# Side-chain swaps in a minibinder against ClpS

The starting design was a 74-residue minibinder, modelled with two helices and their connecting loop lying against a helix of the bacterial ATP-dependent Clp protease adaptor ClpS. All structures and outcomes here were computed from predictions of the interface, not measured.

Target sequence: MAAVSLHRASSAGRPETIDSSRRDFGWRTILFNCDCHSFQQVAFQLVKAIRCDFQRGLALANVVHLTGSATVFKGSRERCEAVSEVLGAIGLRVTVDQ

Starting binder sequence: SRAARIRALIAKMREFIRNYRAGLNDDEAFRIMMRYIRRQSRELGLSMEDFIARYREETGDAEAAALIEKFDAQ

Predicted complex (target, then binder):
Amino acid sequence: MAAVSLHRASSAGRPETIDSSRRDFGWRTILFNCDCHSFQQVAFQLVKAIRCDFQRGLALANVVHLTGSATVFKGSRERCEAVSEVLGAIGLRVTVDQ
Amino acid sequence: SRAARIRALIAKMREFIRNYRAGLNDDEAFRIMMRYIRRQSRELGLSMEDFIARYREETGDAEAAALIEKFDAQ
Repeated sequence: MAAVSLHRASSAGRPETIDSSRRDFGWRTILFNCDCHSFQQVAFQLVKAIRCDFQRGLALANVVHLTGSATVFKGSRERCEAVSEVLGAIGLRVTVDQ
Repeated sequence: SRAARIRALIAKMREFIRNYRAGLNDDEAFRIMMRYIRRQSRELGLSMEDFIARYREETGDAEAAALIEKFDAQ
């Protein structure tokens, strides 16, 4: 494994100390409806991705189906991307944005 | 047509409320659904007051209409 040492390239306009609680709420993972999976498959994957109970996974899957898309997780960029990776592992359509 | 789109929106909310009453969906899912209904109503030129009135008229479900009104006030 190649280790890459990353340095902060720029600090213009941003203090070194960052309020992590505020930044953690700035990112979201958005799940889109598809006809490629059952509600049970989507719910199970949500349990894995966001650590909700199965009933809540079913509720989110149902809402996504009815509305076309929904935010299923909010947090840091890293956490949102981790959620997106788990959901995407079975071919669900997912985006991460802020 | 606009009328057909309004009927479809009511049908989606009716299905959602059926699932909510059955315990499938929770209050947070209801809030997500309400954001969707507000956006779609705005695009169709409907106030939420008009949407709720039409929902009540088309479904005959005054309890469901009151539930929608409750979440709209939040």

Binder helix 1 gathered around target Leu66, with Lys12 hydrogen-bonded to its backbone and Glu15 and Phe16 resting against it. Binder Asn19 and Asn25 hydrogen-bonded to target Asn62, while binder Asp26 and Glu28 formed salt bridges with target Arg56. Farther along, binder helix 2 covered target Val63 and Thr67. Each candidate carried one swap and was compared with the template, the best design up to that point.

## Contacts with target Leu66 and Thr67

Binder Met33, which lay against target Thr67 from helix 2, was changed to Leu. Predicted affinity was about the same, and the template was kept. The leucine only grazed target Val63 and Thr67, and the binder shifted. Its Ala29 gained contact with target Ala59, while its Phe16 left target Val63 and its Leu24 left target Asn62. These changes may have roughly cancelled.

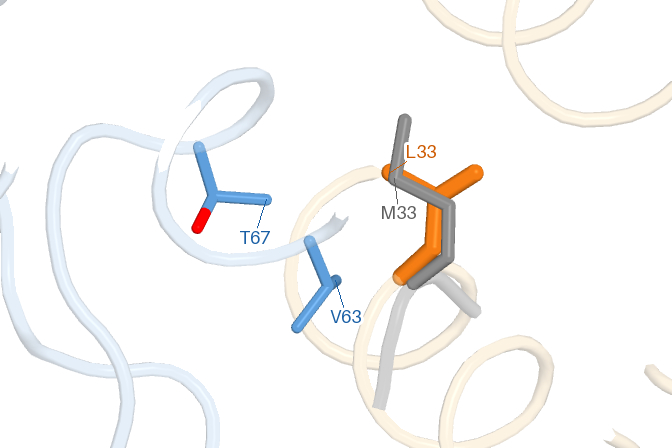
Met33 to Leu near target Val63 and Thr67, with the old binder overlaid on the new pose (old side chain gray, new one orange, target residues blue). Each close-up shows one of several predicted models, with close polar atoms joined by dashes; the description keeps to bonds found in a majority of the models.

In binder helix 1, Glu15 to Gln replaced a residue that touched target Leu66. The candidate scored below the template. The model could not place it reliably on the target, so no contacts were available to explain the decline.

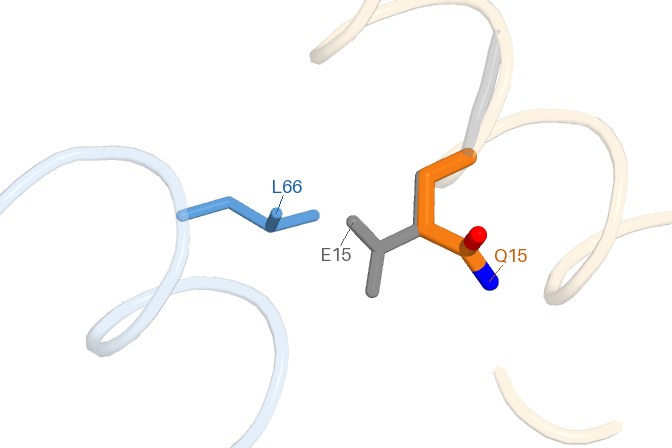
Glu15 to Gln beside target Leu66, with the candidate overlaid on the template's pose.

## The loop and the adjoining helix

Leu24 to Asn altered a binder loop residue that had leaned on target Leu58 and Asn62. Predicted affinity was far higher, and this candidate became the template. Asn24 settled against target Gln55. Binder Asn19 added packing against target Asn62, and binder Asp26 against target Arg56 and Ala59, although binder Glu28 lost its salt bridge to Arg56. A short, neutral amide probably suited this polar end of the target helix and helped the neighbouring residues sit closer.

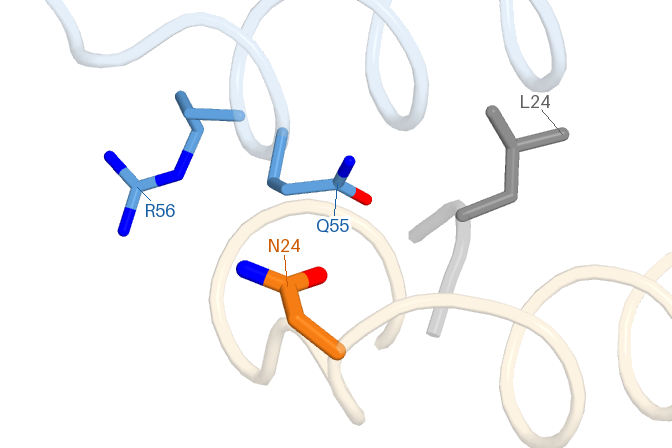
Leu24 to Asn near target Gln55 and Arg56, with the old binder overlaid on the new pose.

Binder Asn24, now resting on target Gln55, was then changed to Asp. By the model, this candidate was much less likely to bind. No dependable pose emerged. Because Asp is nearly the same size as Asn, the likely cause was the added negative charge or the loss of the amide's hydrogen-bond donor.

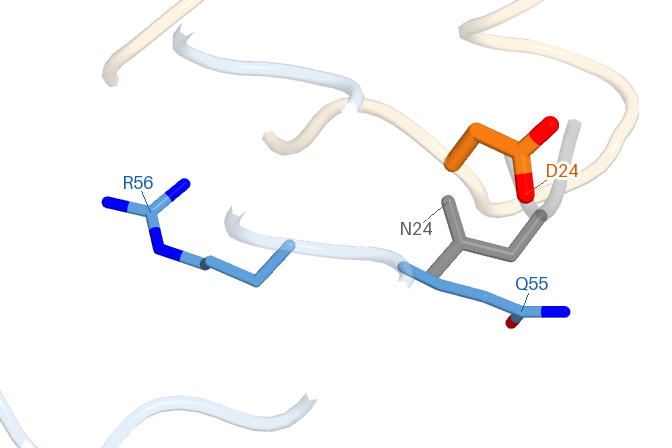
Asn24 to Asp, shown with target Gln55 and Arg56.

Gln40 to Val changed a position in binder helix 2 that had no consistent contact with the target. The candidate scored about level with the template and was not carried forward. Valine made no lasting contact either, which probably explained the indifference.

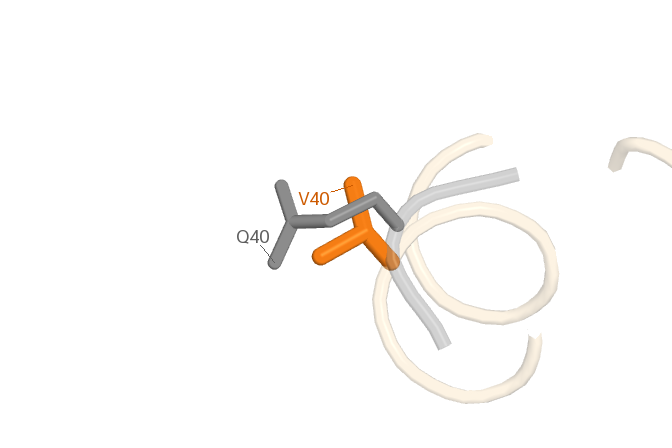
Gln40 to Val, with no target residue near enough to be drawn.

Glu28 to Asp shortened a side chain of binder helix 2 that still lay against target Arg56. The swap was predicted to impair binding severely. The binder's placement became uncertain even though its charge was unchanged, suggesting that glutamate's longer reach, or its greater preference for a helix, mattered here.

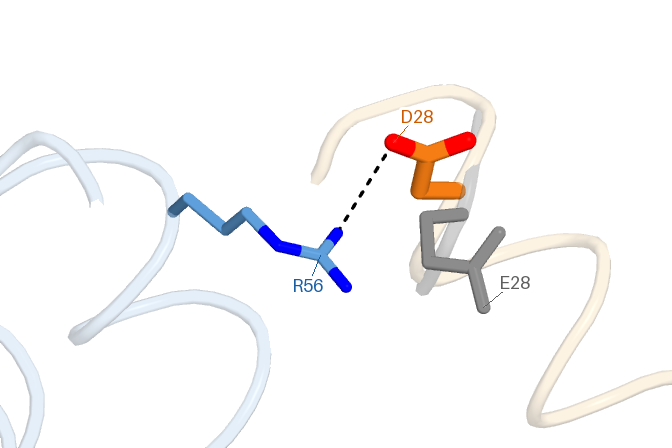
Glu28 to Asp next to target Arg56.

Another candidate changed binder Asn24, the neighbour of target Gln55, to Gln. It scored far below the template, and the model found no convincing bound arrangement. Gln keeps the amide but carries it one carbon farther out. Taken with the Leu and Asp results, this suggested that the position favored both a short side chain and a neutral polar group.

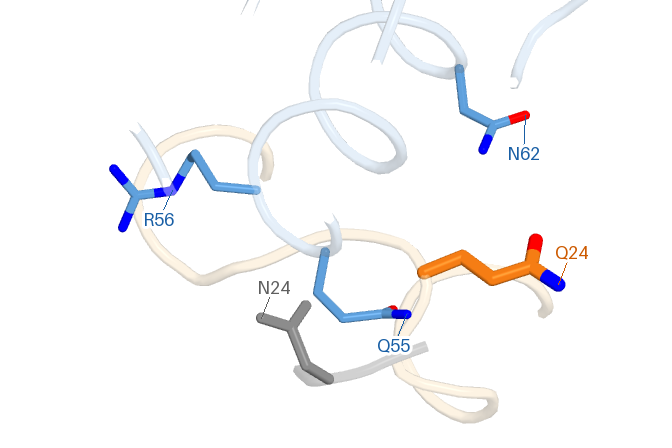
Asn24 to Gln near target Gln55, Arg56 and Asn62, with the candidate overlaid on the template's pose.

## The target-facing side of helix 2

Ala29 to Gly removed the binder methyl group that sat against target Ala59. Predicted affinity fell sharply. Glycine made only glancing contact with target Arg56 and Val63. Binder Asn25 gained packing against target Ala59 and a hydrogen bond to its backbone, but binder Asn19, Asn24 and Asp26 lost their packing against target Asn62, Gln55 and Arg56, respectively. Alanine may have both filled a small space and steadied the helix beside the loop.

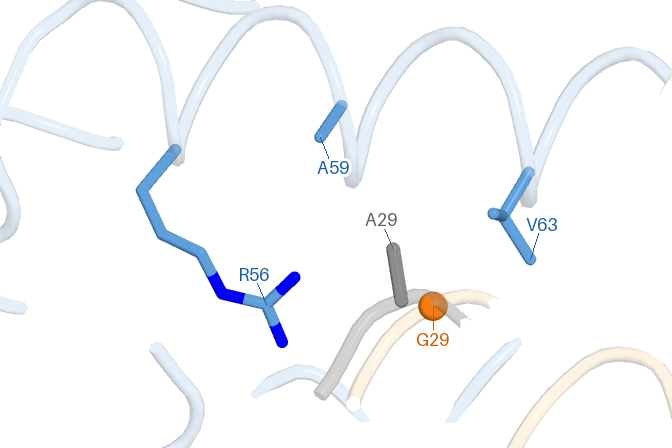
Ala29 to Gly among target Arg56, Ala59 and Val63.

Binder Tyr36, which lay over target Thr67, was swapped to Leu. The model rated this candidate far less likely to bind and could not settle on a pose. A branched aliphatic side chain apparently could not stand in for tyrosine's longer, hydroxyl-bearing ring.

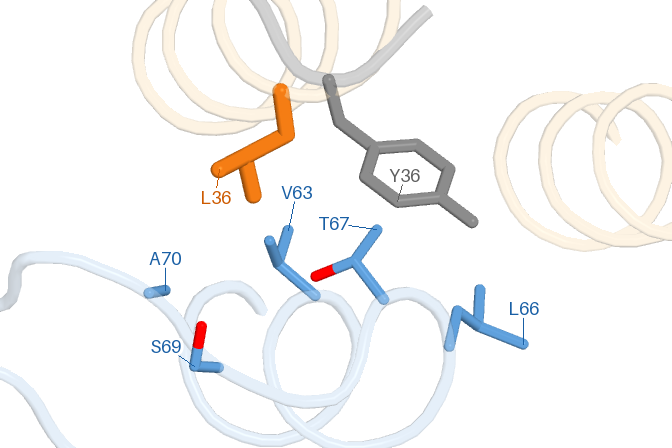
Tyr36 to Leu, with target Val63, Leu66, Thr67, Ser69 and Ala70.

Ile32 to Leu reshaped a binder side chain in contact with target Val63. The swap was predicted to improve binding, and it joined Asn24 in the new template. Leu32 only brushed target Leu60, Val63 and Thr71, so the contacts did not readily explain the gain. Leucine's stronger preference for helices, or an easier fit with its branch farther from the backbone, may have contributed.

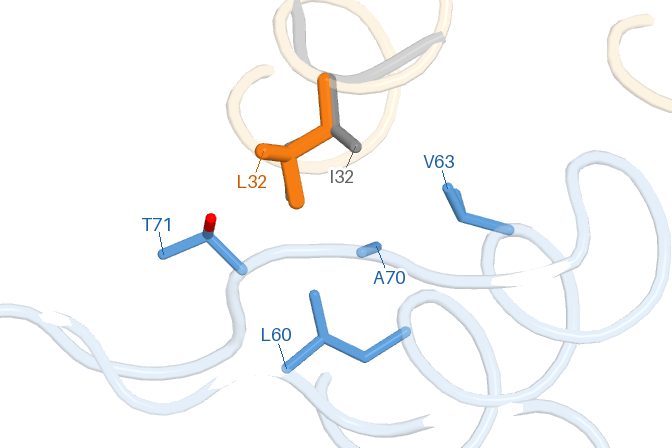
Ile32 to Leu facing target Leu60, Val63, Ala70 and Thr71.

Ala29 to Trp placed an indole ring where the binder's alanine had met target Ala59. This candidate scored well below the template, a large loss, and had no reliable pose. The ring was probably too bulky for the space. With the glycine result, this pointed to a site suited to about one methyl group.

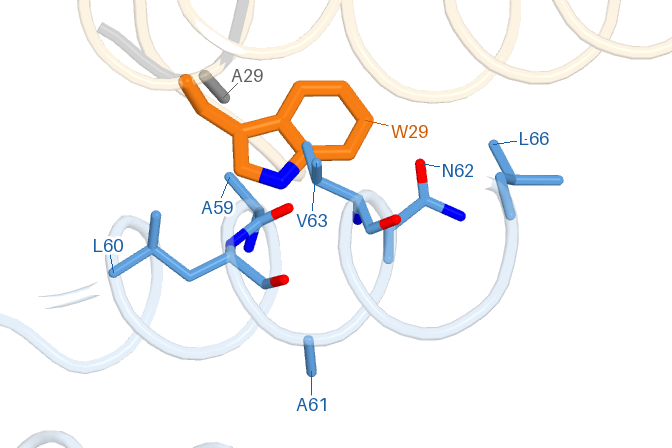
Ala29 to Trp near target Ala59 through Val63 and Leu66, with the candidate overlaid on the template's pose.

## Helix 1 against the target helix

Binder Glu15, still beside target Leu66, was changed to Val. Predicted affinity hardly moved, and the template kept Glu15. Valine also rested on Leu66, suggesting that this contact did not require a negative charge. Why glutamine had fared worse, on an earlier template, remained unclear.

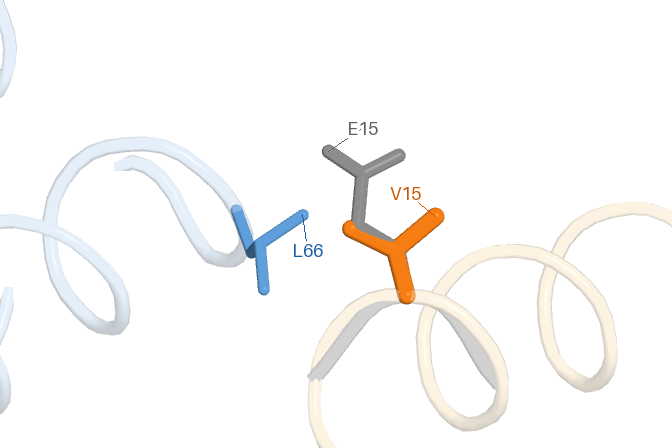
Glu15 to Val alongside target Leu66.

Phe16 to Tyr added a hydroxyl to the binder ring that covered target Val63 and Leu66. Binding was predicted to be much weaker. Tyrosine touched the same residues, so the contacts alone offered no explanation. One possibility was the cost of holding a polar hydroxyl against a hydrophobic patch without a hydrogen-bond partner.

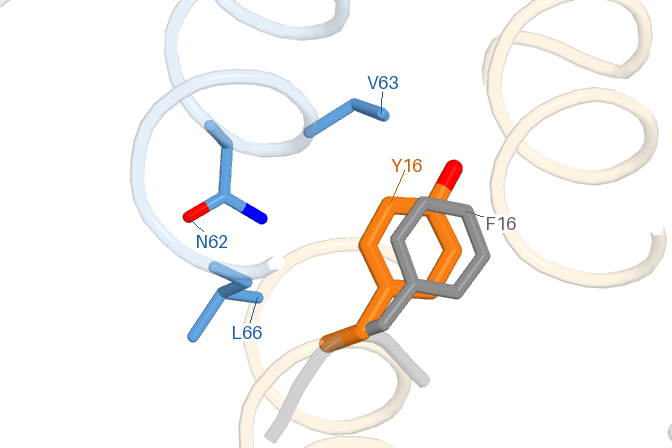
Phe16 to Tyr, shown with target Asn62, Val63 and Leu66.

## The two ends of the target helix

Tyr36 to Ser put a small polar residue in place of the binder ring over target Thr67. The candidate was far less likely to bind, by the model, and its position on the target was poorly defined. A hydroxyl so close to the backbone probably could not reproduce tyrosine's reach or surface.

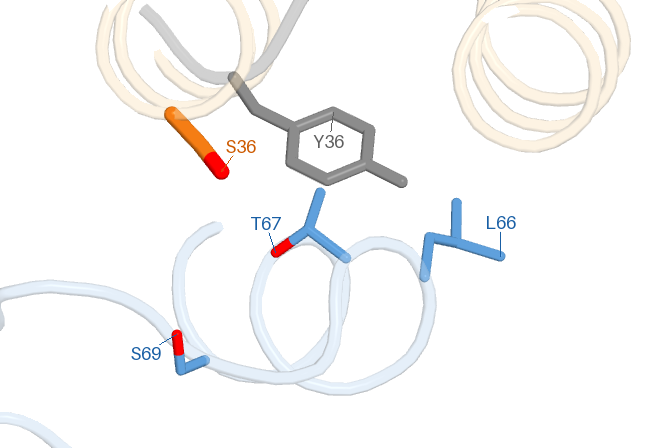
Tyr36 to Ser near target Leu66, Thr67 and Ser69.

Tyr36 to Phe removed only the hydroxyl from the same binder residue at target Thr67. Predicted affinity was again far lower. The ring still met Thr67, but binder Asn19, Asn24 and Asp26 lost packing against target Asn62, Gln55 and Ala59, respectively. The Leu, Ser and Phe results together suggested that both ring and hydroxyl helped seat the binder, although no hydrogen bond had been identified for that hydroxyl.

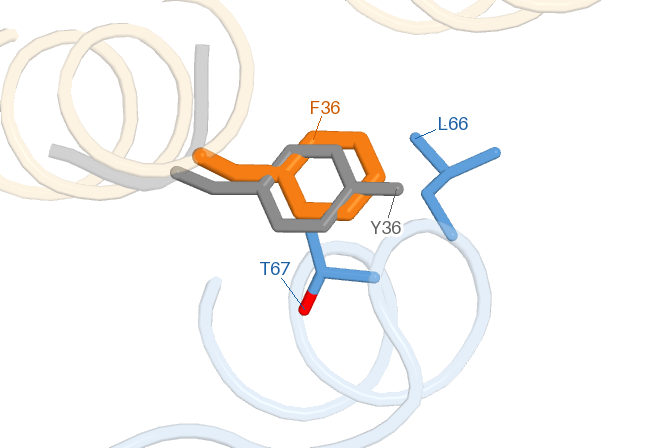
Tyr36 to Phe beside target Leu66 and Thr67.

Asp26 to Tyr replaced a binder loop residue that touched target Arg56 and Ala59 and formed a salt bridge with the arginine. The swap was predicted to impair binding greatly. Tyrosine lay against target Gln55, Arg56 and Ala59 and hydrogen-bonded to target Asp53, but the salt bridge was gone and binder Ala29 lost contact with target Ala59. The added contacts apparently did not make up for those losses.

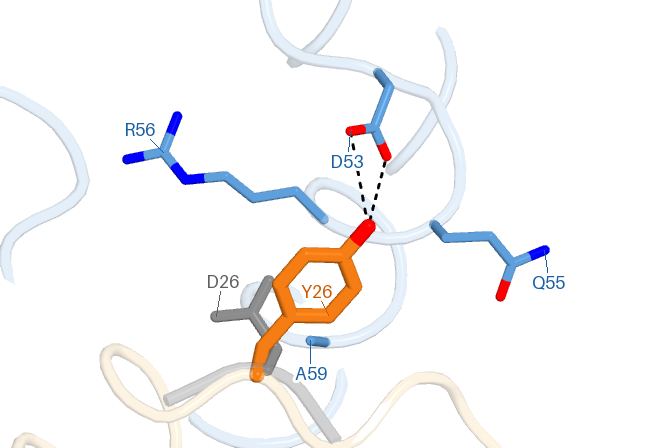
Asp26 to Tyr among target Asp53, Gln55, Arg56 and Ala59.

## The interface as a whole

The best design combined Leu24 to Asn with Ile32 to Leu. Its predicted affinity was far higher than that of the starting design, and its interface was modelled with confidence.

Final binder sequence: SRAARIRALIAKMREFIRNYRAGNNDDEAFRLMMRYIRRQSRELGLSMEDFIARYREETGDAEAAALIEKFDAQ

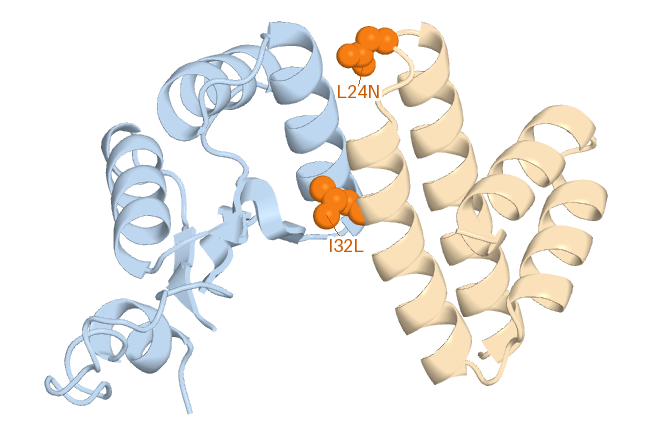
The final complex, with the target pale blue, the binder pale orange and the swapped side chains, Asn24 and Leu32, as orange spheres.

At the polar end of the target helix, the predictions favored a binder with a short neutral amide, Asn24, against target Gln55 and an acidic Asp26 paired with target Arg56. They also preferred Glu to Asp at binder position 28. Along the rest of that helix, they favored binder Ala29 against target Ala59, the nonpolar ring of binder Phe16 over target Val63 and Leu66, and binder Tyr36 over target Thr67, with Leu preferred to Ile at binder position 32. Binder Lys12 and Asn19 kept their hydrogen bonds to the target's Leu66 backbone and Asn62, but neither was varied. Nor was binder Arg35, which lay near the like charge of target Lys74.

Val at binder positions 15 and 40 and Leu at 33 made little predicted difference, whereas Gln at 15 scored lower. The predictions weighed most heavily against charging or lengthening Asn24, shortening Glu28, replacing Ala29 with Gly or Trp, adding a hydroxyl to Phe16, removing the ring or hydroxyl of Tyr36, and trading the Asp26 salt bridge for aromatic bulk.